# Sequence edits to a minibinder against a bacterial hemerythrin-like protein

The target is a bacterial hemerythrin-like domain-containing protein.

Target sequence: MPLIEWDENFSVNIDRIDREHRKLIGLINQLHEAMLEQKAQKAMTAIVTEMVDYAQTHFATEELYMEEFRYPDLDLHRVEHQKFIEKTDELRKRVSQGEFVLSLEVMRFLRDWLKGHILGTDKKYAPFLNENGIT

Starting minibinder sequence: NKLKEEFKKLSARVVEADELSEELYKEQKEIAKKYGVSERKGLEVIFKVYMSDNEEEYEKYFEELLQ

Backbone model:
Amino acid sequence: MPLIEWDENFSVNIDRIDREHRKLIGLINQLHEAMLEQKAQKAMTAIVTEMVDYAQTHFATEELYMEEFRYPDLDLHRVEHQKFIEKTDELRKRVSQGEFVLSLEVMRFLRDWLKGHILGTDKKYAPFLNENGIT
Amino acid sequence: NKLKEEFKKLSARVVEADELSEELYKEQKEIAKKYGVSERKGLEVIFKVYMSDNEEEYEKYFEELLQ
């Protein structure tokens, strides 16, 4: 059984965004499985690479929508996205240098991102974008 | 009983250390072997406790060891 199962409470009623959020949930479950098998360090390069890919694709999608429709809190949203990018850049550098990366550090970061950003900050833009025809 | 008590001590150390070191993995393996519990089940319980924001849920996770 995966650590986190998709729940309709995760939805922002935007199919493209929901698919990208499912990708993050899948990443959390992937790291959890690697930790159960004591292979997290071996999997860490792939995990961090997928975090970078998630950020590059997903944040661009969200910011494009918010920018096009002049979402009032776009700048605040970008600050959170930048924090994720900075963390992933830090992790990528550490992994590339052969440093030990604490798997629970990464797991907690992703869990906090899911709860704070996906279930919190992203839910705030949903009514605004839905009213502008984005679903 | 003793199984849950040993896992509770180990889980507390994981939460306090905020990491799952090789030493903690080894201790979990030894406790699981001692009581005939799968290593995977033991680790799942430890991670559920670690990831939970609600200490009131800890006992139900530790009860999963008895399944």
């Amino acid at each position: 059984m995966p650590l986190i199962e998709w729940d309709e409470n995760f939805s922002v009623n935007i199919d493209r965004i929901d698919r990208e959020h499912r990708k993050l949930i899948g990443l959390i479950n992937q790291l959890h499985e690697a930790m159960l098998e004591q292979k997290a360090q071996k999997a860490m390069t792939a995990i961090v690479t997928e975090m970078v890919d998630y950020a590059q694709t997903h944040f661009a999608t969200e910011e494009l929508y918010m920018e096009e429709f002049r979402y009032p809190d776009l700048d605040l949203h970008r600050v959170e996205h930048q924090k994720f990018i900075e963390k992933t850049d830090e992790l990528r550098k550490r992994v590339s240098q052969g440093e030990f990366v604490l798997s629970l550090e990464v797991m907690r970061f992703l869990r906090d991102w899911l709860k704070g950003h996906i279930l919190g900050t992203d839910k705030k833009y949903a009514p605004f974008l839905n009213e502008n025809g984005i679903t | 009983n003793k199984l849950k008590e040993e896992f509770k001590k180990l889980s507390a150390r994981v939460v306090e250390a905020d990491e799952l070191s090789e030493e903690l993995y080894k201790e979990q393996k030894e406790i699981a072997k001692k009581y005939g519990v799968s290593e995977r089940k033991g680790l799942e319980v430890i991670f559920k406790v670690y990831m939970s924001d609600n200490e009131e849920e800890y006992e139900k996770y530790f009860e999963e060891l008895l399944q």

All structures and binding outcomes described here are computational predictions, not measurements.

## Step 1: L20F

Binder loop residue L20, which lies against target L104, becomes phenylalanine. The edit is predicted to stabilize the complex and joins the parent sequence, the best design so far. F20 still touches L104, but the pose shifts: binder R40 gains a salt bridge to target E37, while binder D53 loses one to target K115. The larger ring may suit this hydrophobic surface better.

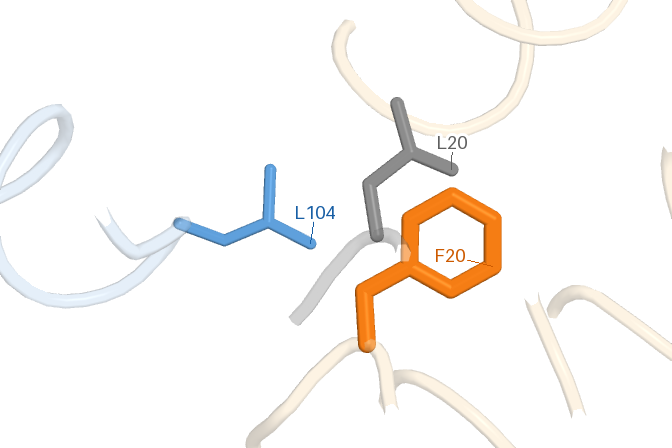
L20F beside target L104, with the old side chain gray, the new one orange and the target residue blue. The close-ups each come from a single predicted structure, whose polar contacts are dashed; only those that persist from model to model count as bonds in the text.

## Step 2: F47M

In binder helix 3, F47 touches target H32 and L104. With methionine here, the modelled interaction is essentially unchanged, and the parent sequence stands. M47 keeps both contacts, suggesting that a flexible hydrophobic chain can substitute in this pose.

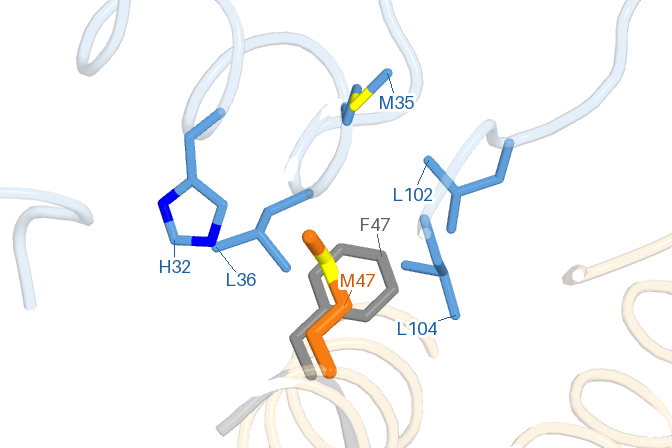
F47M among target H32, M35, L36, L102 and L104.

## Step 3: V14M, D18G, K33E

Binder V14 grazes target L104, loop residue D18 forms a salt bridge with target R108, and K33 has no lasting contact. The modelled interaction gets much stronger, and all three edits are kept. None of the new residues steadily touches the target, but binder E22 and Y25 now reach target F100. Glycine may let the loop settle differently, although its effect is not isolated.

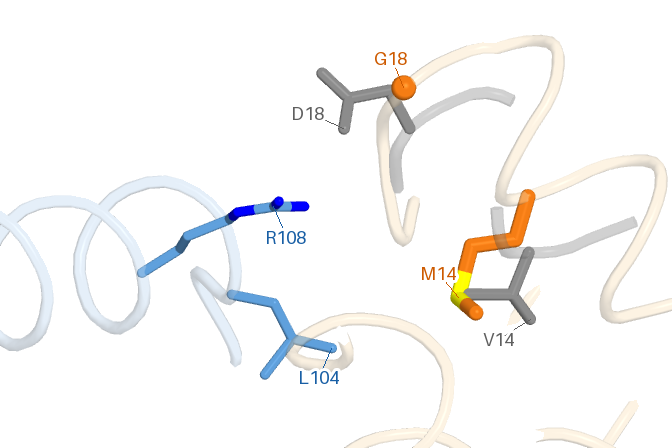
D18G and V14M near target L104 and R108.

## Step 4: R13K, Q28F, S52T

Of these binder residues, only S52 reaches the target, brushing R108. The combination is predicted to stabilize the complex and is carried forward. The edited positions gain no contacts, so the cause is unclear. Elsewhere, binder G18 forms backbone hydrogen bonds with target L104 and E105, and binder E19 pairs with target R94.

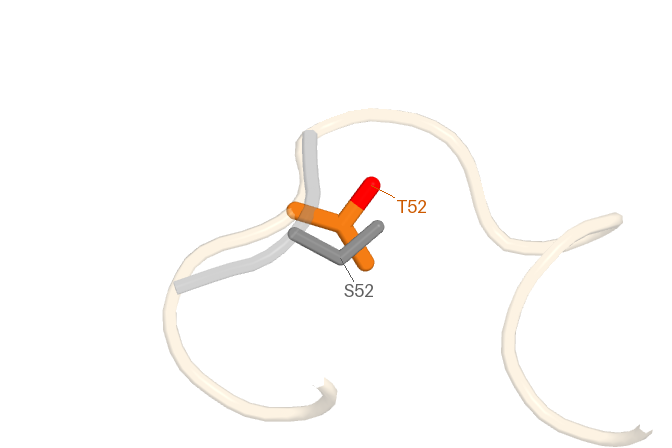
S52T, with no target residue close enough to draw.

## Step 5: F20H, R40Y, E44K

Binder F20 touches target F100, L102 and L104, R40 pairs with target E33 and E37, and E44 rests on target L36. The modelled interaction gets much weaker, and the edits are dropped. H20 retains only packing against L102, losing the backbone hydrogen bond to it, while K44 still meets L36. Y40 hydrogen-bonds to E33 but cannot form salt bridges. Lost charge pairing and hydrophobic cover probably both contribute.

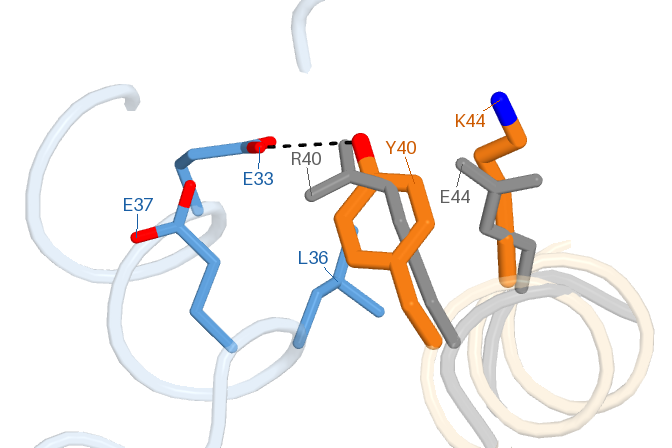
R40Y and E44K beside target E33, L36 and E37.

## Step 6: G18F, R40K, F47V

Binder G18 bonds to the target backbone, R40 pairs with target E33 and E37, and F47 now sits among target H32, M35, L36, L102, L104 and M107. The edits are predicted to destabilize the complex greatly and are discarded. No reliable binding geometry emerges. Valine may underfill the F47 site, and phenylalanine may restrict the loop.

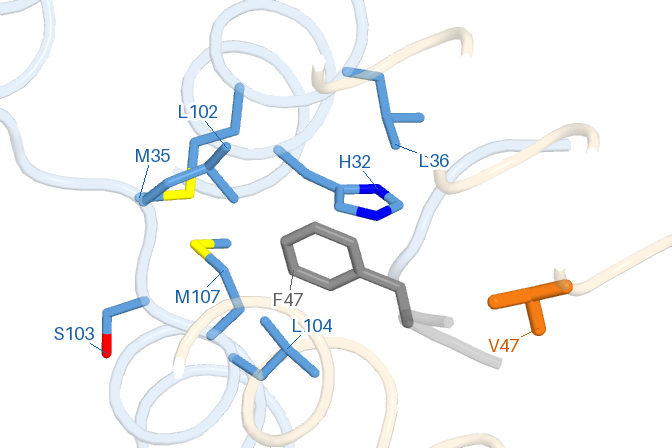
F47V overlaid on the parent's pose, near target H32, M35, L36 and L104.

## Step 7: F28M, F47I, Y61F

Binder F28 and Y61 make no steady target contact, whereas F47 is central to the interface. A much weaker modelled interaction leaves the parent sequence in place. I47 keeps target H32, M35 and L104 but loses L36, L102 and M107, and the backbone bonds of binder G18 disappear. The shorter, branched side chain probably cannot span the site.

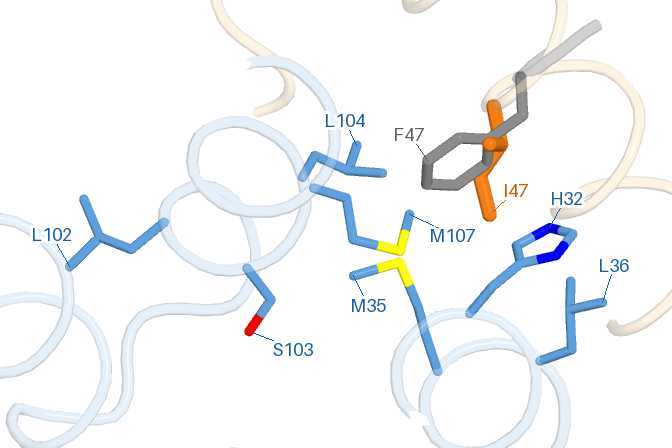
F47I among target H32, M35, L36, L102, L104 and M107.

## Step 8: L43H, F47Q, M51S

Binder L43 touches target L36, Q38 and L102, F47 fills the central site, and M51 contacts target L3, M107, R108 and R111. These replacements are predicted to destabilize the complex severely and are not kept. The binder cannot be placed with confidence, plausibly because helix 3 loses much of its hydrophobic face.

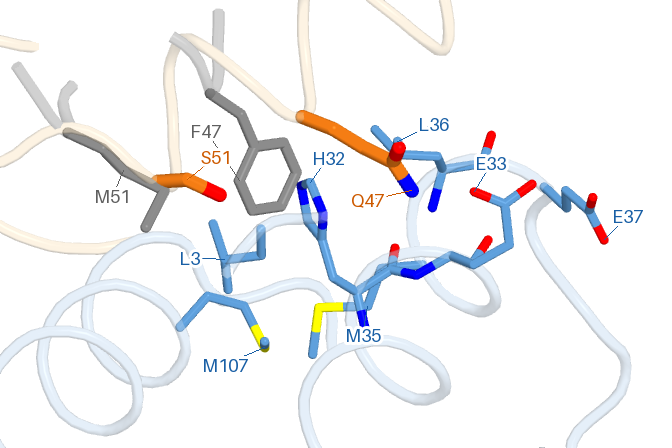
F47Q and M51S overlaid on the parent's pose, near target L3, H32, L36 and M107.

## Step 9: E19I, Y25W, R40I

Binder E19 pairs with target R94, Y25 contacts target Q38, F100 and L102, and R40 pairs with target E33 and E37. The modelled interaction weakens sharply, so the parent sequence stays. The new contacts are uncertain, but isoleucine cannot replace the salt bridges, and tryptophan may crowd its neighbors.

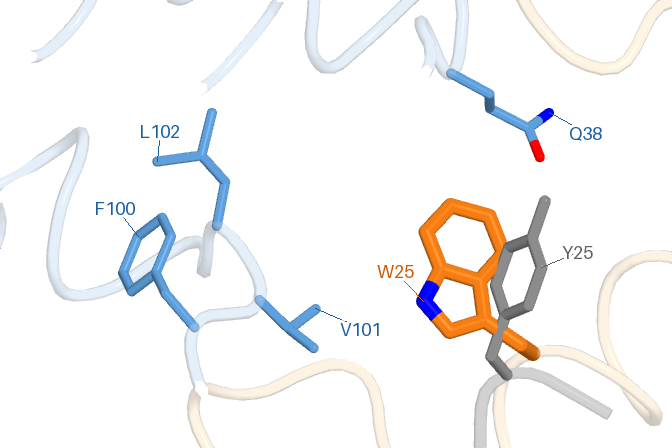
Y25W beside target Q38, F100, V101 and L102.

## Step 10: V15I

V15, in binder helix 1, has no persistent target contact. Predicted stability stays about the same, and the edit is not adopted. I15 also makes no contact, which probably explains the indifference.

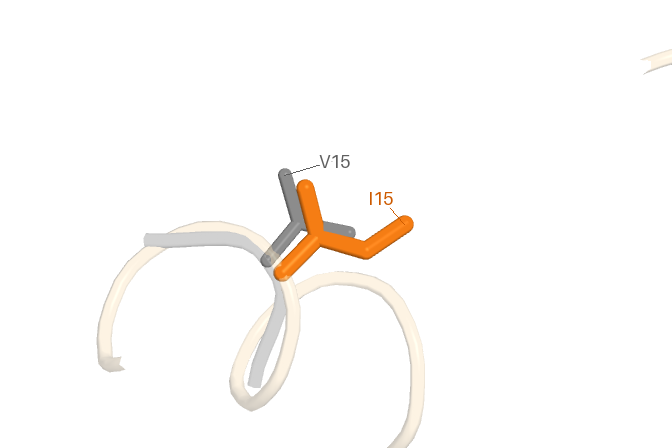
V15I, with no target residue within drawing range.

## Step 11: S21N, E44K, F47L

Binder S21 skims target F100, E44 touches target L36, and F47 occupies the central site. The set is predicted to destabilize the complex markedly and is rejected. No dependable pose remains. Leucine may lack the ring's reach, though the other edits could also be responsible.

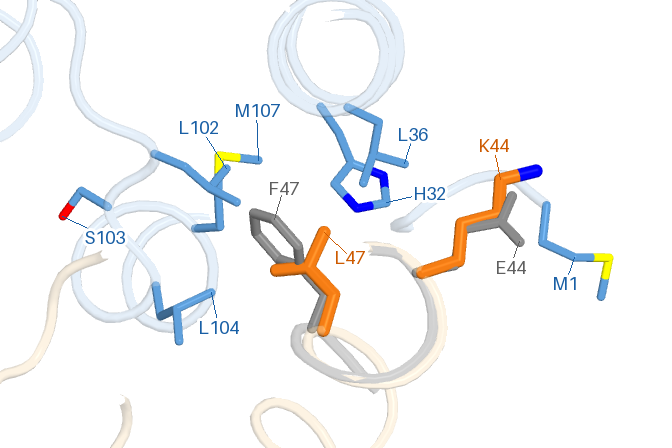
F47L and E44K near target H32, L36, L102, L104 and M107.

## Step 12: L24I

L24, in binder helix 2, does not steadily touch the target. The modelled interaction gets weaker, and leucine is retained. I24 has no target contact either, so the contacts offer no explanation, although isoleucine's lower helix propensity might matter.

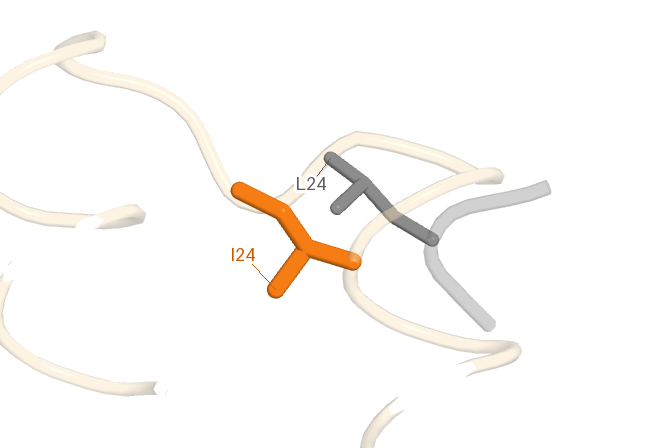
L24I, with no target residue near enough to show.

## Step 13: F20L, R40K, T52Y

Binder F20 covers target F100, L102 and L104, R40 pairs with target E33 and E37, and T52 grazes target R108. Together the edits are predicted to destabilize the complex substantially, and none is kept. K40 preserves both salt bridges, but L20 touches only L102 and Y52 has no steady contact. Reduced packing at position 20 is a plausible cause, consistent with step 1.

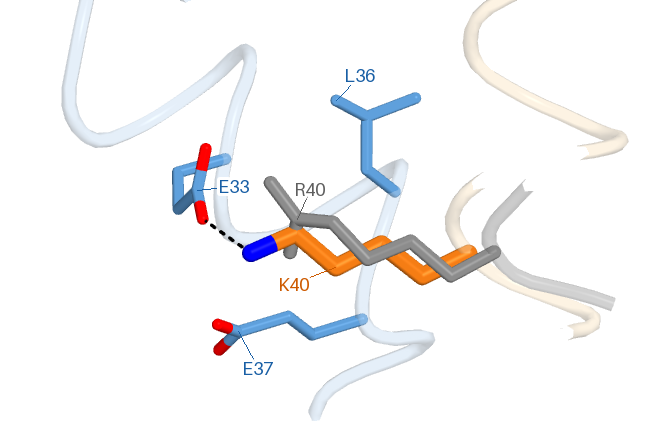
R40K beside target E33, L36 and E37.

## Step 14: Y58Q

Y58, in binder helix 4, makes no lasting target contact. The modelled interaction holds roughly level, and the parent sequence is unchanged. Q58 likewise stays off the target, suggesting that this position contributes little.

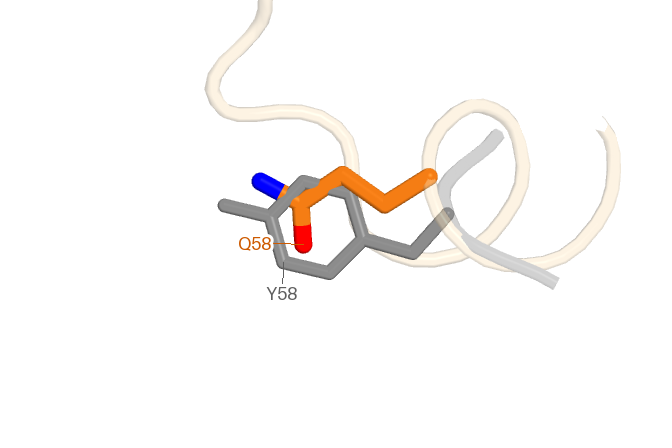
Y58Q, shown without target residues because none is close.

## Step 15: M14R, I46T, M51F

Binder M14 rests on target L104, I46 brushes it, and M51 contacts target L3, M107, R108 and R111. The modelled interaction becomes far weaker, and the edits are set aside. F51 keeps methionine's contacts and adds L104, but R14 only grazes that residue and T46 leaves it. Binder G18 also loses its backbone bond to L104. Polar groups around this leucine, or crowding by F51, may be responsible.

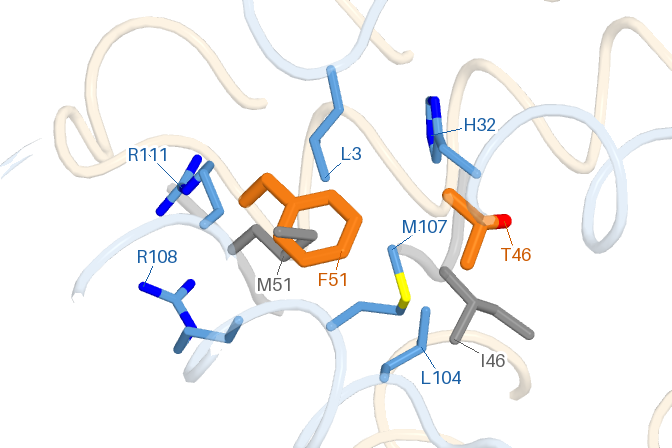
M51F and I46T near target L3, L104, M107, R108 and R111.

## Step 16: N1S, M14V, A32L

Binder M14 touches target L104, while N1 and A32 have no steady contact. The edits are predicted to stabilize the complex and enter the parent sequence. V14 still meets L104, and binder I46 now packs there as F20 withdraws. Repacking around L104 may help, but no single edit can be credited.

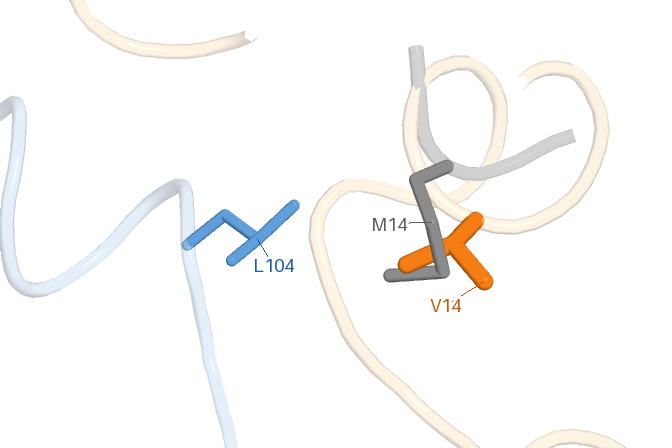
M14V beside target L104.

## Step 17: F20Y, F47L, Y50T

Binder F20 contacts target L102, F47 fills the central site, and Y50 lies against target L104, E105 and R108. A large predicted destabilization leaves the parent sequence as it is. The binder's placement becomes uncertain, possibly because two aromatic contacts shrink at once.

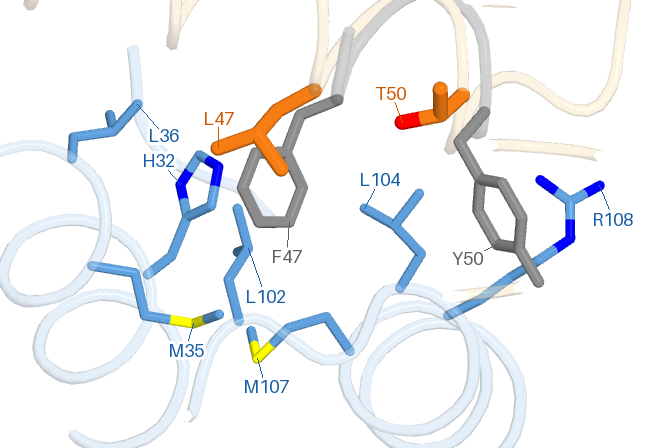
F47L and Y50T near target H32, L36, L104 and R108.

## Step 18: Y25D, L43F, T52Y

Binder Y25 touches target Q38, F100 and L102, L43 meets target L36, and T52 skims target R108. The modelled interaction gets much weaker, and the edits are dropped. There is no trustworthy pose to inspect. Aspartate may be poorly tolerated beside hydrophobic residues, and F43 may be too bulky.

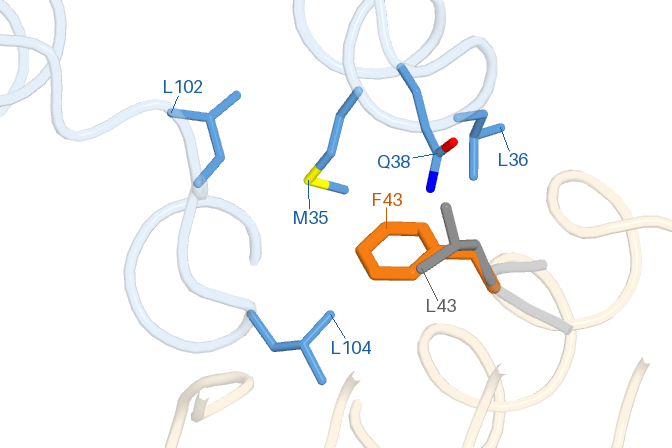
L43F among target M35, L36, Q38, L102 and L104.

## Final design and target preferences

The best design combines steps 1, 3, 4 and 16, with position 14 back at valine. Its interface is confidently modelled, and its predicted interaction is much stronger than that of the starting design.

Final sequence: SKLKEEFKKLSAKVVEAGEFSEELYKEFKEILEKYGVSERKGLEVIFKVYMTDNEEEYEKYFEELLQ

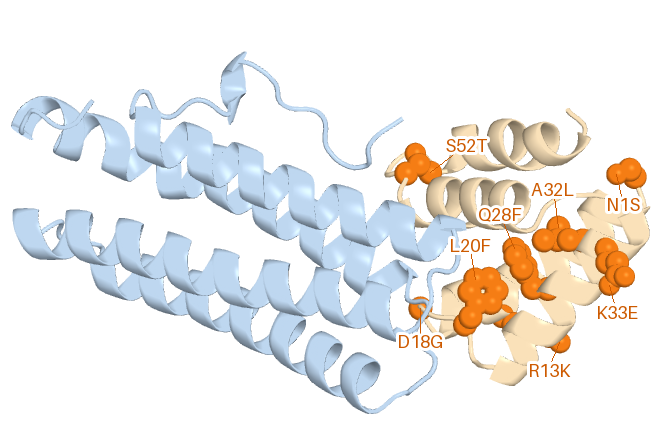
The final complex, with the target pale blue, the binder pale orange and side chains that differ from the start as orange spheres.

The predictions favor a hydrophobic helix 3 face, formed by binder L43, I46, F47, Y50 and M51, over target M35, L36, L102, L104 and M107. Phenylalanine is preferred at the central position 47, although methionine is tolerated in an early parent sequence. Along target residues 100 to 105, they favor glycine at binder position 18, which makes backbone hydrogen bonds, with aromatic F20 and Y25 and hydrophobic V14. Complementary charges flank this core: binder R40 faces target E33 and E37, E19 faces target R94, and D53 faces target R108.

The predictions disfavor combinations that put branched aliphatic or polar residues at binder position 47, replace F20 or Y25, remove the charge at 40, or add polarity around target L104. Because those edits come in groups, their individual costs remain uncertain. L24I is disfavored on its own, so even a conservative edit outside the contact surface can weaken the modelled interaction.